The target was a GIY-YIG nuclease family protein from Gammaproteobacteria, or possibly one domain of it, with the sequence: MNISLARLDAREKWSVYLILASDTSLYCGITNDVERRFKQHQTGKGAKYFRGRQPVKVAWQLNNLTHRQAAAIEPKIKKLSRKRKCQLVNQQSNYSELEQILATK

The starting binder was a nanobody (VHH) of 114 residues: QVQLVESGGGLVQAGGSLRLSCAASGSSLSTPIVGWYRQAPGKQRELVAAILNPGQTYYADSVKGRFTLSRDNAKNTVYLQMNSLKPEDTAVYYCNVIFDGNYWGQGTQVTVSS

In silico complex, binder last:
Amino acid sequence: MNISLARLDAREKWSVYLILASDTSLYCGITNDVERRFKQHQTGKGAKYFRGRQPVKVAWQLNNLTHRQAAAIEPKIKKLSRKRKCQLVNQQSNYSELEQILATK
Amino acid sequence: QVQLVESGGGLVQAGGSLRLSCAASGSSLSTPIVGWYRQAPGKQRELVAAILNPGQTYYADSVKGRFTLSRDNAKNTVYLQMNSLKPEDTAVYYCNVIFDGNYWGQGTQVTVSS
């Protein structure tokens, strides 16, 4: 086993994601386990945002980030317009494409 | 300005099929998130199905396997094919589009008789 590969997996477990909500909004968050976090949102154990909204689907996610990377990206995505968030979803943007979207504002 | 027109509703016997259409003007439907919602009398409006991109669709558990979304980009139209209809599917069906704003159609009535 390559020790470098094992450490890389342990360090890069974070994701940033957009969830489509029942009111048509797109909710941004970060987590180290998207499936578990989605279930928490569904069952009332997650964000307050979902107290009056049902989480419908993880519409987009960007995986294999460090916690620091995810935490830096999250506020930038939250500030995007609806159109830009929809662009992330429709294109299933990777890191490089996300960087381009963030640069053009 | 995006405007949406639903059509294809009507009266149908249980077990039958209908195909709903959502035609857009003022924007292409190929890139925005498109959803179908329904509201039965005395109930809250609920999301039935959504298409986020060609590889990402959502269906409510109550319709999964019976309803299918599709797009016709040439006609700027999204379709909801509804098969094996049940009386519980009776509702006004609304098309919703998320683009630079949040747009709704006027709705089309679907009535399923036993």

The site on the target comprised strand and loop residues from Leu20 to Leu26, a strand from Val56 to Ala59, and a helical stretch from Arg82 to Asn90, together with nearby Gln92. Numbering is sequential along each chain and follows no antibody scheme. All structures were modeled, and every effect on binding is a prediction drawn from them, not a measurement.

Round 1 introduced Pro54Lys in the binder's CDR2. The starting design had no reliable pose, so no contacts could be assigned to the proline. The variant was predicted to outperform it and became the best design so far. Lys54 packed against the target's Gln92, and its long, flexible side chain may have supplied reach that proline lacked.

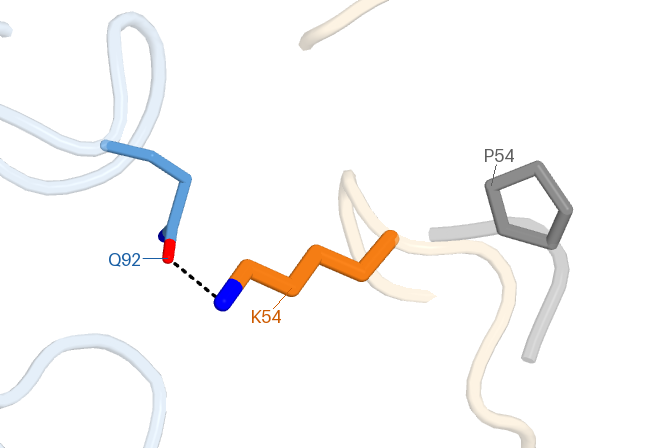
Pro54Lys beside the target's Gln92, with the old side chain in gray, the new one in orange and target residues in blue. Dashes in these pictures mark polar contacts in a single prediction; the text goes by what most predictions agree on, which may be fewer bonds.

Round 2 tested Asn102Phe in CDR3, where the asparagine hydrogen-bonded to the target's Thr24 and packed against its Arg82. Of the variant and the best design so far, the latter was by far the better predicted binder. The variant could not be placed with confidence, plausibly because a bulky phenyl ring cannot reproduce the hydrogen bonding of an amide.

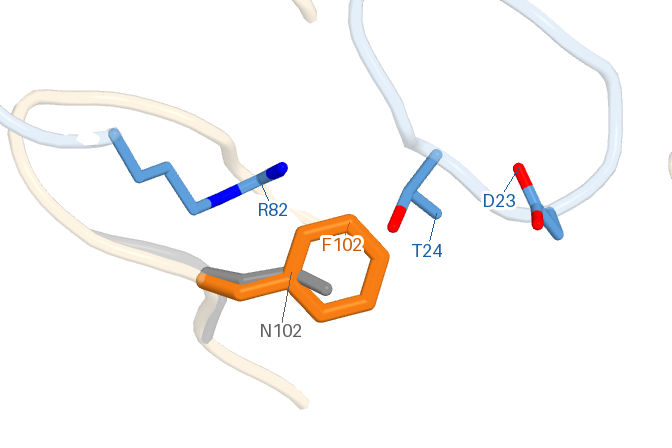
Asn102Phe with the target's Asp23, Thr24 and Arg82.

Round 3 combined Leu52Tyr/Tyr58Val in CDR2. Leu52 lay against the target's Lys57 and Ala59, while Tyr58 rested on the target's Val56 and hydrogen-bonded to its Gln54. Predicted recognition was far poorer than in the best design so far, and no dependable pose emerged. Enlarging one side chain while shrinking the other may have spoiled the fit along this strand, although their effects could not be separated.

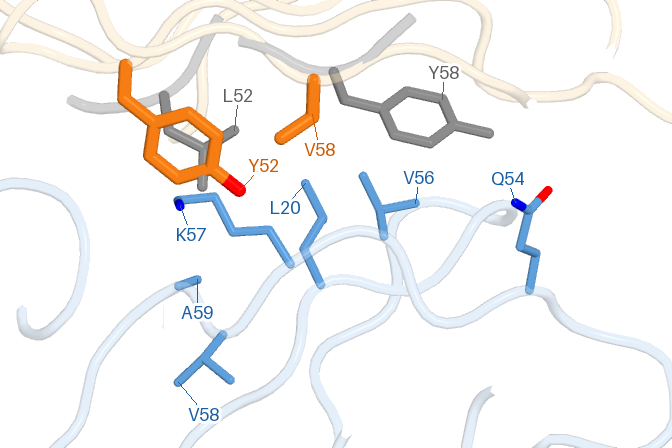
Leu52Tyr/Tyr58Val with the target's Leu20, Gln54 and Val56 to Ala59.

Round 4 paired Pro32Gln/Phe99Tyr. Pro32, in CDR1, grazed the target's Asn90, and Phe99, in CDR3, formed a backbone hydrogen bond with the same residue. The pair likely made a much poorer binder than the best design so far, and its placement was uncertain. Either a loosened CDR1 or the added hydroxyl on the ring could have been responsible.

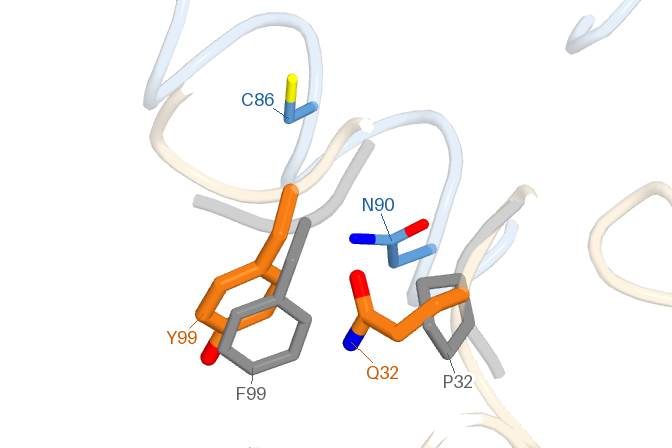
Pro32Gln/Phe99Tyr near the target's Cys86 and Asn90.

Round 5 made the CDR1 substitution Thr31Ile, at a residue that only brushed the target's Asn90. The variant's computed binding outperformed the best design so far, and the substitution was carried forward alongside Lys54. Isoleucine keeps the branched shape of threonine while being more hydrophobic, but it made no persistent contact in this model, so the contacts did not explain the gain.

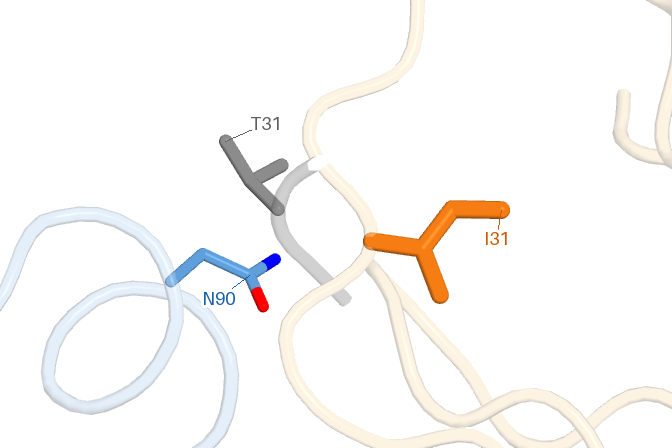
Thr31Ile near the target's Asn90.

Round 6 examined Phe99Asp, at the CDR3 residue that had a backbone hydrogen bond with the target's Asn90. Between the variant and the best design so far, the prediction strongly favored the latter. The variant had no reliable pose. Because aspartate retains the same backbone groups, the loss suggested that the nonpolar ring also mattered, perhaps by holding the loop in shape.

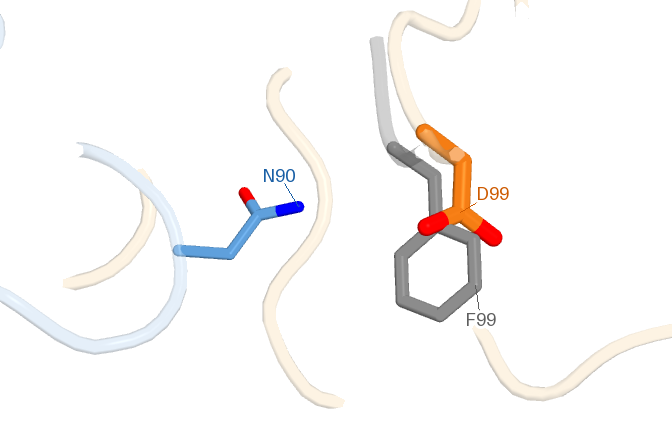
Phe99Asp near the target's Asn90.

Round 7 tested Leu52Ser, replacing the CDR2 leucine that packed against the target's Lys57 and Ala59. Modeled recognition fell far below that of the best design so far, and the binder's position became uncertain. A small, polar serine probably could not cover the alanine and the aliphatic stem of the lysine as leucine did.

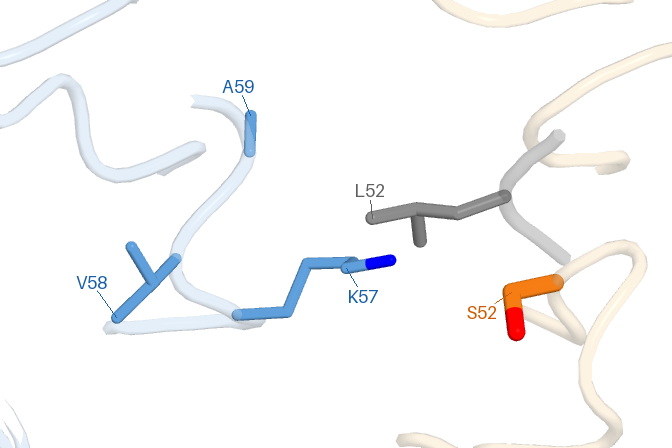
Leu52Ser facing the target's Lys57, Val58 and Ala59.

Round 8 introduced Pro32Ile, where the CDR1 proline made only slight contact with the target's Asn90. This was likely a far poorer binder than the best design so far, and no trustworthy complex resulted. So light a contact hardly accounted for the loss; more plausibly, the proline ring restrained the loop backbone in a useful conformation.

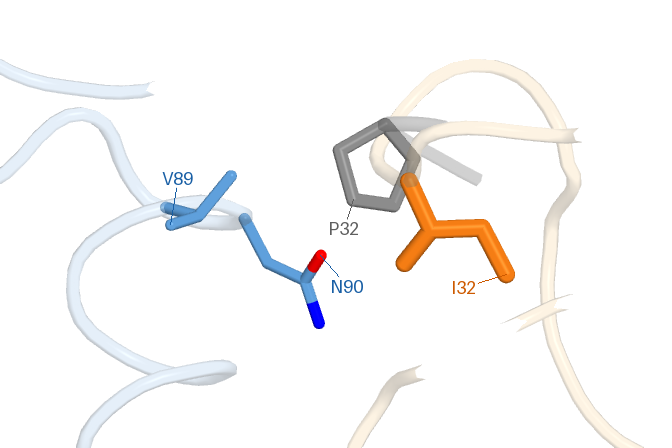
Pro32Ile near the target's Val89 and Asn90.

Round 9 combined Ser28Asp/Ile98Lys. Ser28, in CDR1, had no lasting contact with the target, whereas Ile98, in CDR3, packed against the target's Thr24. The variant was predicted to underperform the best design so far by a wide margin, and it lacked a convincing pose. Both substitutions added charge, and this round alone could not apportion the effect.

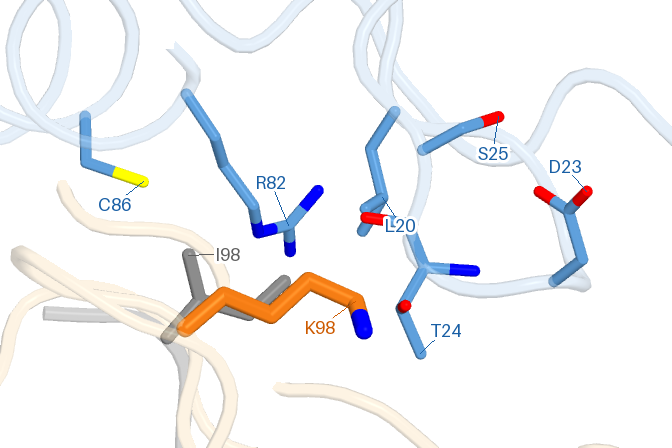
Ile98Lys with the target's Leu20, Asp23 to Ser25, Arg82 and Cys86.

Round 10 tested Lys54Ser/Gly101Ala. Lys54 both packed against and hydrogen-bonded to the target's Gln92, while Gly101, in CDR3, skimmed the target's Cys86. Of the two designs, the best design so far was expected to bind much better. The variant could not be reliably positioned. Serine may have been too short to reach Gln92, or alanine may have disfavored a backbone turn open to glycine.

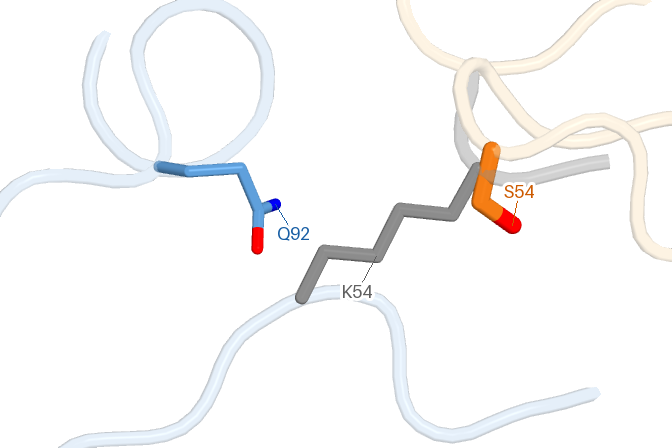
Lys54Ser near the target's Gln92.

Round 11 took Ile98Lys on its own, again replacing the side chain that lay against the target's Thr24. Predicted recognition was much poorer than in the best design so far, with no settled pose. The substitution was thus sufficient for the loss in this sequence background, where the lysine apparently did not compensate for the isoleucine's packing.

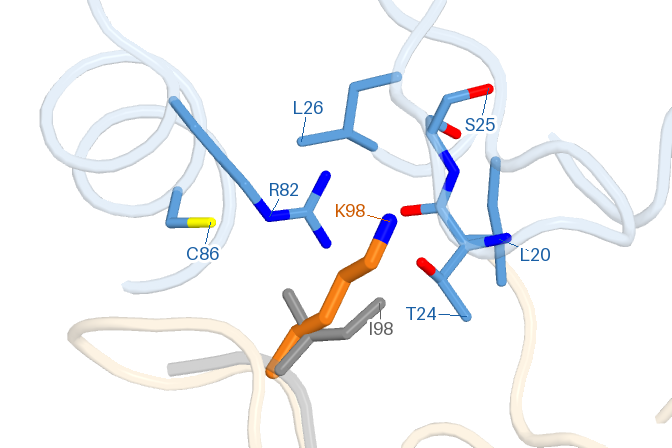
Ile98Lys with the target's Leu20, Thr24 to Leu26, Arg82 and Cys86.

Round 12 paired Thr57Tyr/Asn102Asp. The binder's Thr57, in CDR2, made glancing contact with the target's Lys57, and Asn102 engaged the target's Thr24 and Arg82. The result was likely a far weaker binder than the best design so far, and its pose was unresolved. Aspartate might seem suited to a neighboring arginine, but it lacks the hydrogen-bond donor of asparagine; the larger tyrosine could equally have been the cause.

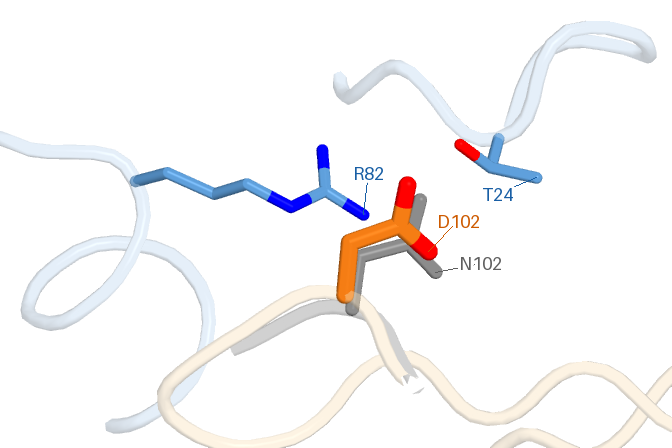
Asn102Asp with the target's Thr24 and Arg82.

Round 13 returned to the CDR1 proline at the edge of the target's Asn90, this time with Pro32Lys. The variant's modeled binding fell well short of the best design so far, and it had no credible placement. That a charged residue fared as poorly as a hydrophobic one supported the inference that proline contributed mainly through loop shape.

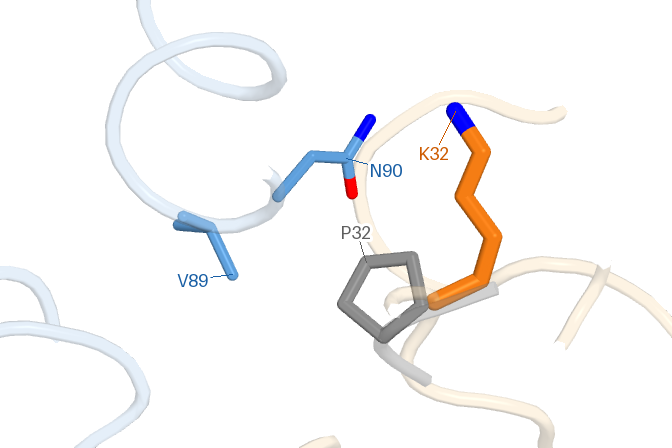
Pro32Lys near the target's Val89 and Asn90.

Round 14 joined Pro32Ile/Ile98Lys, altering the light contact with the target's Asn90 and the packing against its Thr24. Of the variant and the best design so far, the latter was again the much better predicted binder. No reliable pose was found. Each substitution had been unfavorable alone, and there was no sign that either offset the other.

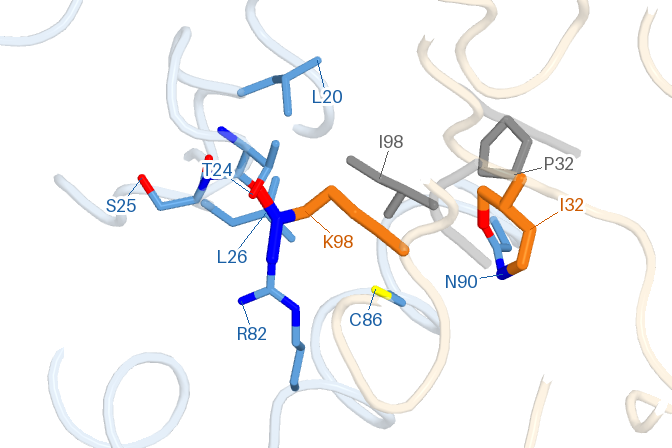
Pro32Ile/Ile98Lys with the target's Leu20, Thr24 to Leu26, Arg82, Cys86 and Asn90.

Round 15 tested Tyr58Gly, at the CDR2 residue resting on the target's Val56. Computed recognition was far poorer than in the best design so far, and the variant took no well-defined position. Removing the whole side chain presumably left the valine uncovered and may also have loosened the binder's backbone.

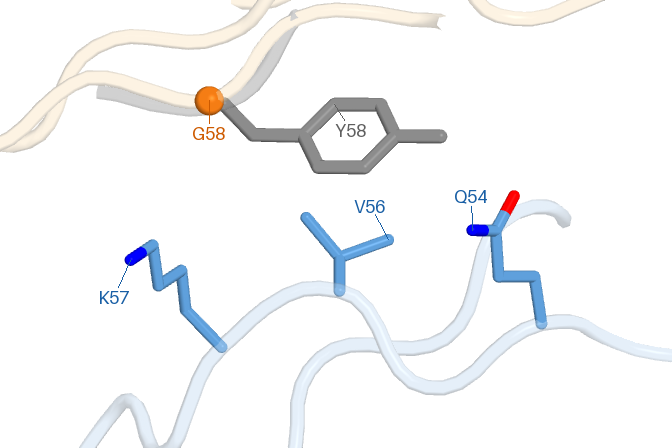
Tyr58Gly with the target's Gln54, Val56 and Lys57.

Round 16 combined Gly55Arg/Ile98Lys. Gly55, in CDR2, had no stable contact with the target, and Ile98 packed against the target's Thr24. This was likely a far better binder than the best design so far, and both substitutions were carried forward.

The pose shifted. Lys98 hydrogen-bonded to the target's Thr24 and the backbone of its Asp23, and met its Arg82 through packing and a backbone hydrogen bond. Lysine suits such a position, offering an amine for polar partners at the end of a long nonpolar stem. In CDR1, Ser30 gained a backbone hydrogen bond with the target's Asn90, Ile31 packed against that residue, and Ile33 met the target's Leu26. In exchange, the binder lost the packing of Leu47 on Val56 and of Lys54 on Gln92, as well as the backbone bond between Phe99 and Asn90.

Since Ile98Lys alone had been strongly unfavorable in the same background, the gain required Gly55Arg. Yet Arg55 made no persistent contact, so the contacts did not explain its role. It may have altered the conformation of CDR2, but it was never tested alone.

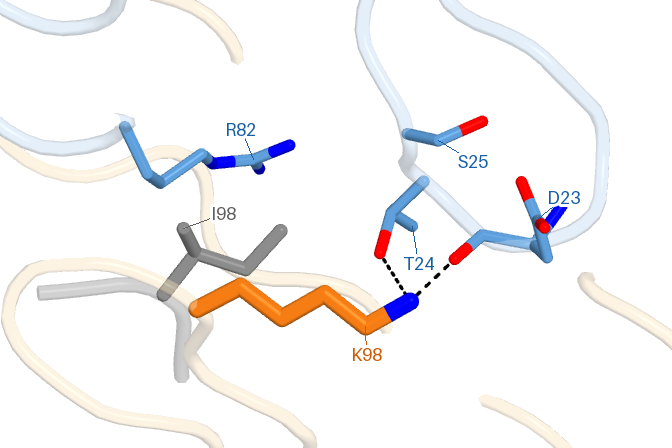
Ile98Lys with the target's Asp23, Thr24, Ser25 and Arg82.

Round 17 introduced Tyr58Leu, where the tyrosine still packed against the target's Val56. The variant was predicted to underperform the best design so far substantially, and it could not be placed reliably. Together with the glycine result, this suggested that the position needed the broad aromatic face or the hydroxyl of tyrosine, and that hydrophobicity alone was insufficient.

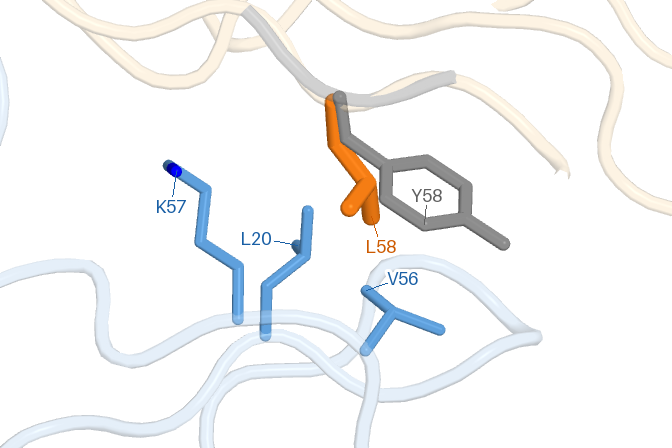
Tyr58Leu with the target's Leu20, Val56 and Lys57.

The best design overall came from round 16 and carried Thr31Ile/Pro54Lys/Gly55Arg/Ile98Lys. It had a confidently modeled interface and was predicted to bind far better than the starting nanobody. Its sequence was: QVQLVESGGGLVQAGGSLRLSCAASGSSLSIPIVGWYRQAPGKQRELVAAILNKRQTYYADSVKGRFTLSRDNAKNTVYLQMNSLKPEDTAVYYCNVKFDGNYWGQGTQVTVSS

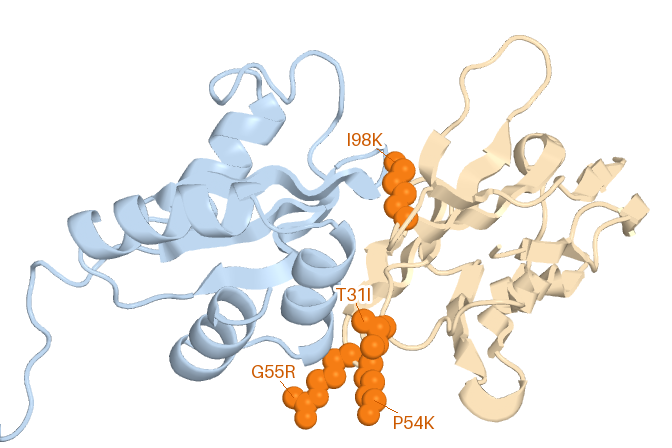
The whole final complex, with the target in pale blue, the binder in pale orange and the side chains that differ from the start as orange spheres.

Overall, the predictions favored a binder with hydrophobic side chains across the target's strands and helix. Leu52 covered the target's Leu20, Lys57, Ala59 and Val89, Ile33 met its Leu20 and Leu26, and aromatic Tyr58 lay on its Val56. Along the target's helix, Ile31 packed against Cys86, Gln87 and Asn90, and Phe99 against Lys83 and Cys86.

Hydrogen-bonding groups were favored around this packing. The target's Ser22 to Thr24 segment was engaged by framework Tyr37 and by Asn96 and Lys98 of CDR3, with framework Leu47 packed alongside. At the other end of the site, the binder's Ser30, Asn53 and Gln56 bonded to the target's Asn90, Val89 backbone and Gln92, respectively. Several of these binder positions were never varied, so their importance rested on the modeled contacts alone.

The predictions also favored keeping Pro32, Lys54 and Asn102, although none was among the final contacts. They argued against serine at binder position 52, glycine or leucine at 58, aspartate at 99 and phenylalanine at 102, and they supported lysine at 98 only when arginine occupied position 55.